Reshaping a nanobody's interface with a DUF6471 protein

The target was a DUF6471 domain-containing protein from Gammaproteobacteria, or possibly one domain of it: MKFFDSPTMRETIHRLLRSQMALKGVDYNSLSQRLAMLGVAQTATNLRSKVNHGTLGAQLFIYIQFALGIDDLELDGIKAIYQDVENDLKLQAADDISRSAATVEEQLLTTNPPQNS

The starting binder was a nanobody, numbered here sequentially rather than by an antibody scheme: DVQLVESGGGLVQAGGSLRVSCAASGRGVSDLNFGWFRQAPGKEREFVAAIQWKDDDTYYADSVKGRFTISRDSAKNTVYLQMNSLKPEDTAVYYCAAQDGRKLFDYRGTPPKIYWGQGTQVTVSS

The site was mostly helical. Target M37 lay against binder F37, A97, Q99 and I114, while the nonpolar target residues L38 and F66 met the CDR3 loop around L104 and F105. Further along that loop, R108 and G109 reached an acidic edge at target D71 and D72.

Nothing was measured; all structures and effects on binding were computed. Each trial applied one or more swaps to the parent sequence, meaning the best design up to that point.

Trial 1 made the swap T110M, and computed binding went down sharply. T110, in CDR3, had no lasting contact with the target, and the variant could not be placed reliably, so the contacts did not explain the loss.

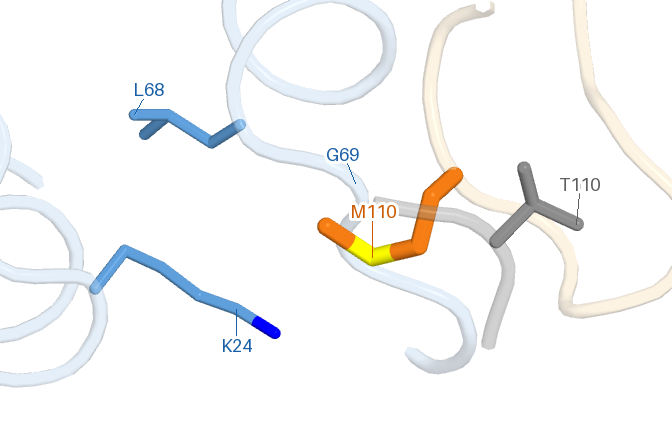
T110M beside target K24, L68 and G69, with the old side chain gray, the new one orange and target residues blue. Here and below, any dashes link polar atoms that lie close in one sampled model; the text counts only contacts that most of the models share.

Trial 2 paired Q52M with T110M and underperformed badly in silico. Q52, in CDR2, had hydrogen-bonded to the backbone of target M37, which a methionine side chain cannot do. No dependable complex emerged, but T110M alone had done the same, so Q52M could not be blamed.

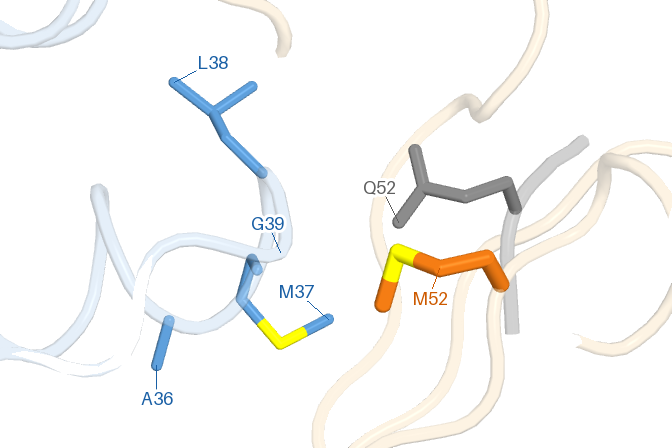
Q52M beside target A36, M37, L38 and G39.

Trial 3 combined F34L, Q52V, P112I and I114P, which were predicted to impair binding severely. Binder F34 had only grazed the target, but P112 had rested on target R34, A67 and G69, and I114 on target Q33, R34 and M37. The variant's position was uncertain. Losing the Q52 hydrogen bond or constraining the backbone at 114 may have contributed.

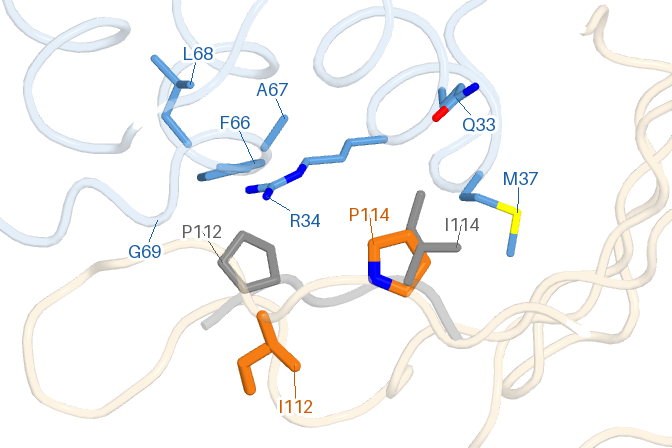
P112I and I114P overlaid on the parent's pose, with target Q33, R34, M37 and F66 to G69.

In trial 4, N33V, A97L, F105Y and I114L sent computed binding far down, leaving no credible pose. Leucine at 97 may have crowded target M37, and tyrosine added a hydroxyl to a ring that had lain against target L38 and F66. Neither possibility was tested alone.

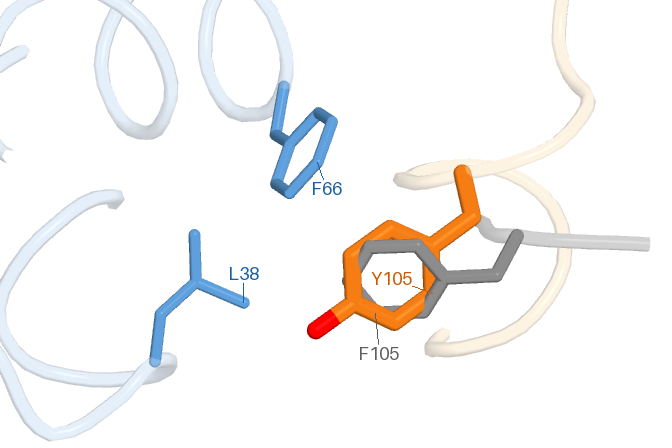
F105Y beside target L38 and F66.

Trial 5 introduced G35Y, A50Y, Q99Y and I114K, a set expected to hurt greatly. All four positions had bordered target A36 or M37. Three bulky rings and a charge plausibly fitted poorly around this helix, though the new contacts could not be established.

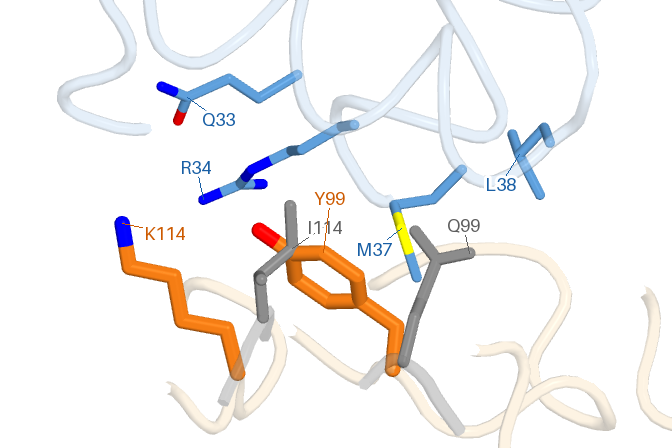
I114K and Q99Y overlaid on the parent's pose, with target Q33, R34, M37 and L38.

With G35S and F105V, trial 6 underperformed by a wide margin in silico and gave no trustworthy complex. Valine may have been too short to cover target L38 and F66 as phenylalanine had, while serine added bulk near target M37. The starting design remained the parent sequence.

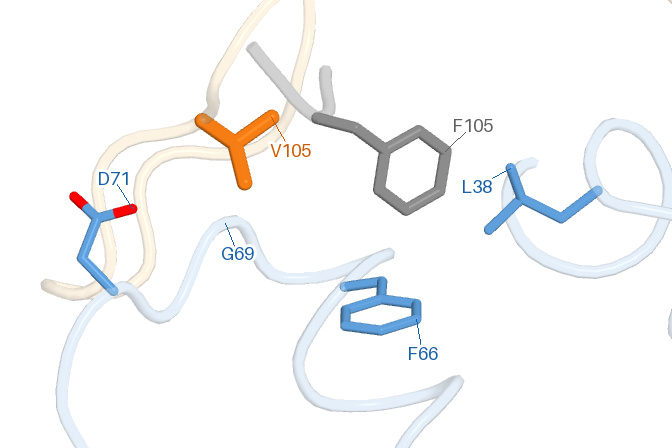
F105V overlaid on the parent's pose, with target L38, F66, G69 and D71.

Trial 7 made Y59V and I114L, and computed binding went up. V59, in CDR2, kept the contact with target G39, while L114 held target Q33 and M37 but no longer R34. Elsewhere, binder N33 gained a hydrogen bond to the backbone of target M37, Q99 reached target L38, and P112 reached target L68. These gains suggested that the interface had resettled, without showing which swap was responsible. Both entered the parent sequence.

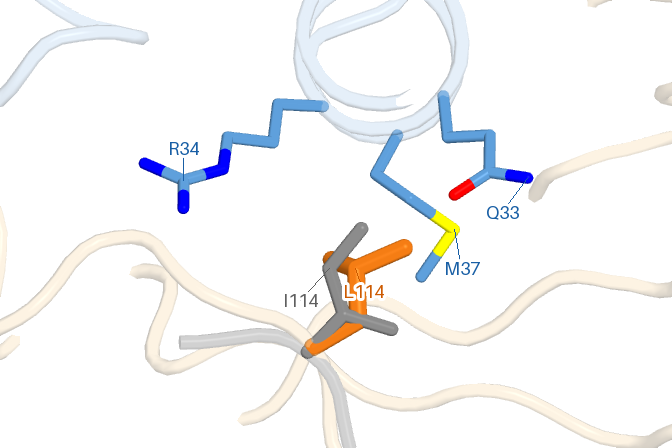
I114L beside target Q33, R34 and M37.

Trial 8 brought together Q52M, Q99A, R108S and P112L, and was predicted to improve binding. M52 traded a hydrogen bond for packing against target L38 and G39. A99 kept target M37 but gave up target L38 and a hydrogen bond to the R34 backbone, and S108 lost the salt bridge to target D72. Where P112 had leaned on target A67, L68 and G69, leucine lay against target R34, L38 and A67, and its backbone hydrogen-bonded to R34 and the A67 backbone. Binder F47, L104 and G109 also gained contacts with target A41, F66 and K24, respectively. The gains apparently outweighed the lost polar contacts, and all four swaps were carried forward.

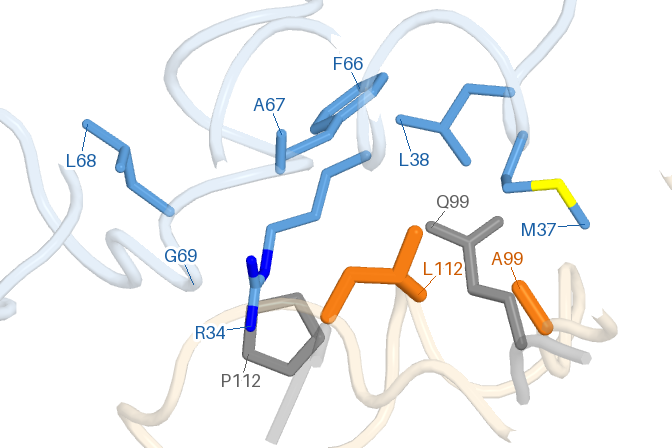
P112L and Q99A beside target R34, M37, L38 and F66 to G69.

The swaps of trial 9, G109P and P111K, were expected to hurt substantially. P109 touched target K24 and G69 but lacked glycine's backbone hydrogen bonds to target K24 and D71. P111 had nestled among target K24, V26, R34 and L68, whereas lysine found no stable partner. Binder L112 also lost its hydrogen bonds, suggesting that the disturbance spread along CDR3.

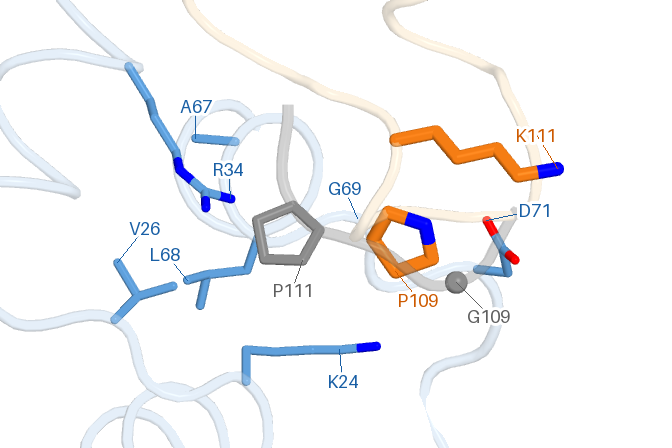
G109P and P111K beside target K24, V26, R34, A67 to G69, and D71.

Trial 10 tested A98G and L114S, and computed binding fell steeply, with no reliable placement on the target. A98 had merely brushed target M37, but L114 now covered target Q33, R34 and M37. A small polar serine probably left that surface exposed, and glycine may have loosened the loop.

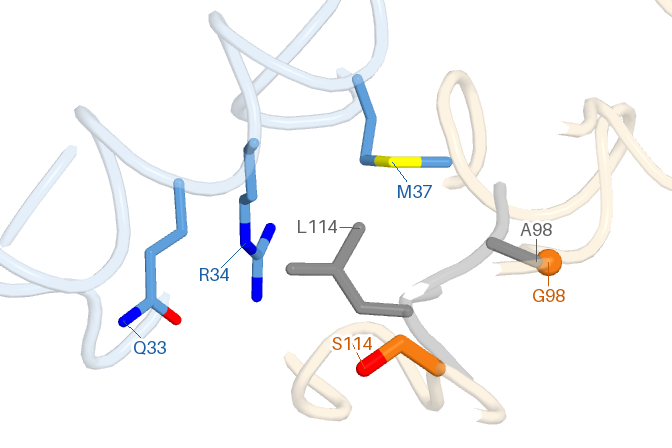
L114S and A98G beside target Q33, R34 and M37.

Trial 11 made the single reversion L112P, which was predicted to impair binding strongly. Proline retained only packing against target A67, losing the contacts with target R34 and L38 and the backbone hydrogen bonds. Because proline lacks an amide hydrogen and restricts backbone angles, the penalty could have involved the main chain as well as the side chain. This trial isolated the value of leucine at 112 in the parent sequence.

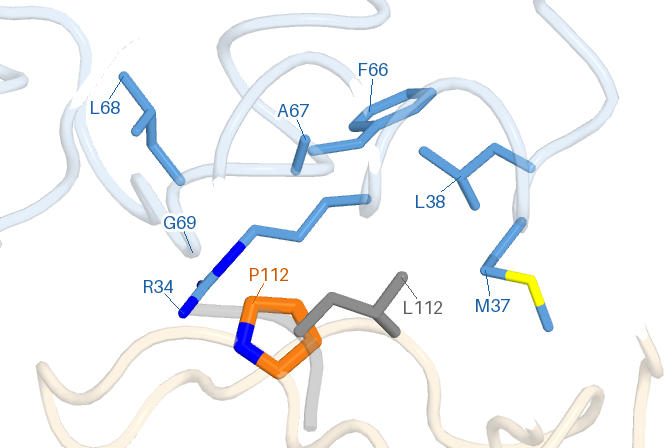
L112P beside target R34, M37, L38 and F66 to G69.

Trial 12 combined D106L with L112P and greatly underperformed in silico. Position 106 lost its marginal contact with target D71, and P112 again held only target A67. Binder L104 and P111 also let go of target F66 and V26, respectively. L112P was sufficient for a large loss, leaving the effect of D106L unresolved.

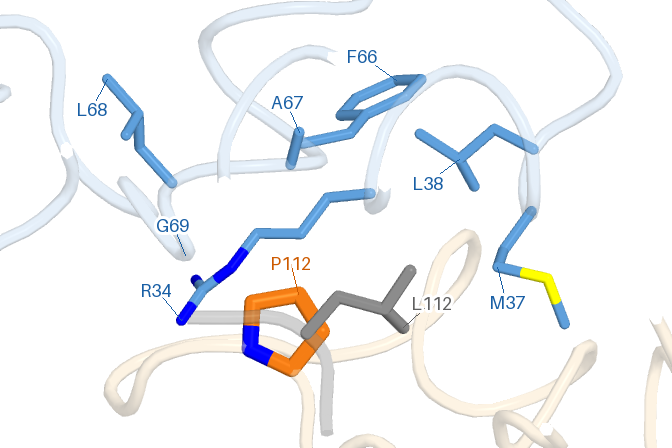
L112P in the double variant, with target R34, M37, L38 and F66 to G69.

Trial 13 applied T110M to the current parent sequence, and computed binding was essentially unchanged. Threonine and methionine alike only skimmed target L68 and G69, and the swap was not kept. The contrast with trial 1 indicated that its effect depended on the surrounding sequence.

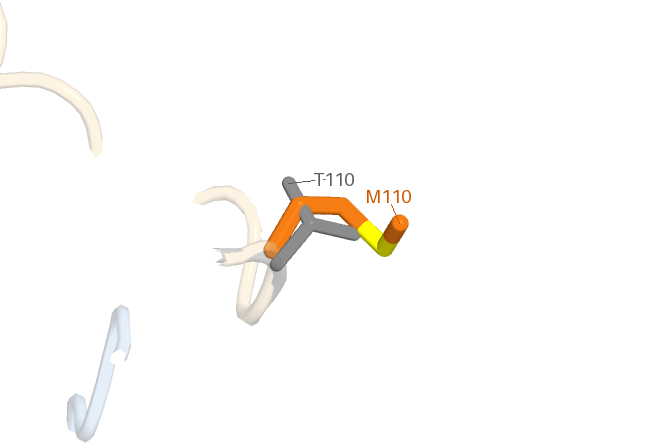
T110M, with no target residue near enough to be drawn.

In trial 14, F34H and G109D left computed binding about level. Histidine in CDR1, like phenylalanine, scarcely reached target M37. D109 kept the backbone hydrogen bond to target K24 and lost the one to target D71, suggesting that the latter was dispensable. Neither swap was retained.

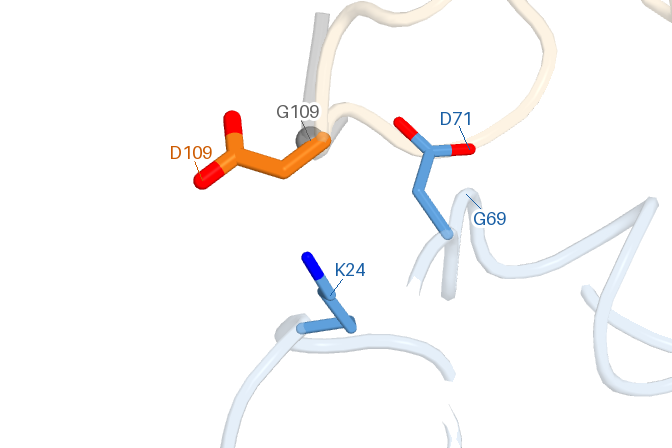
G109D beside target K24, G69 and D71.

Trial 15 made L104V, which outperformed the parent sequence in silico and was kept. Valine met target L38 and F66 just as leucine had, while binder L112 stopped packing against target A67. The shorter, branched side chain may have fitted more easily, but the contacts alone did not account for the gain.

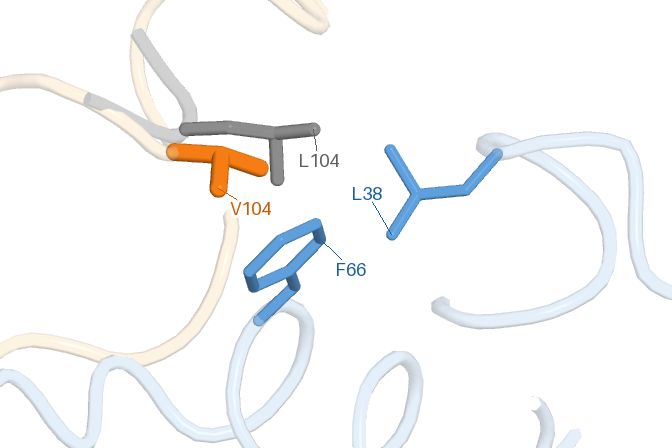
L104V beside target L38 and F66.

The best design carried Q52M, Y59V, Q99A, L104V, R108S, P112L and I114L, and was predicted to bind far better than the start, with a confidently modelled interface: DVQLVESGGGLVQAGGSLRVSCAASGRGVSDLNFGWFRQAPGKEREFVAAIMWKDDDTVYADSVKGRFTISRDSAKNTVYLQMNSLKPEDTAVYYCAAADGRKVFDYSGTPLKLYWGQGTQVTVSS

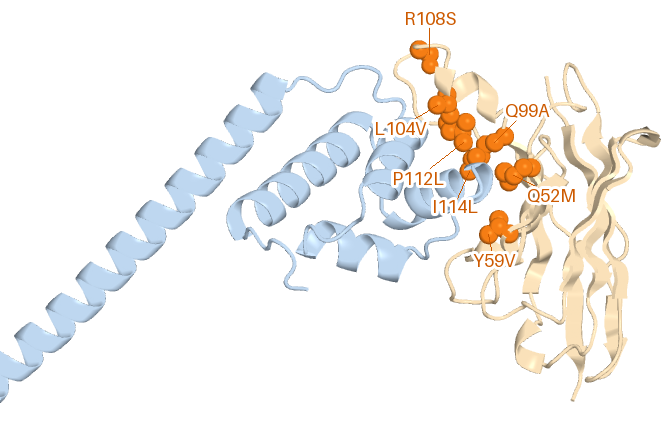
The final complex, with the target pale blue, the binder pale orange and side chains that differ from the start as orange spheres.

For this target, the predictions favored close nonpolar packing around its M37, L38 and F66. On the binder, that meant small alanines at 97 and 99, valine at 104, phenylalanine at 105 and leucine at 114, with M52 and V59 over target G39 and the framework aromatics F37, F47 and W116 along the helix. They also favored a CDR3 that seated P111 and offered backbone hydrogen bonds from 109 to target K24 and from L112 to target R34 and A67, whereas the salt bridge at 108 could be spared. Single swaps supported L112 and V104; the other preferences rested on grouped swaps or modelled contacts. The clearest thing to avoid was proline at 112, followed less certainly by proline at 109, bulky residues crowding target M37, replacements for F105, and polar or charged side chains at 111 and 114.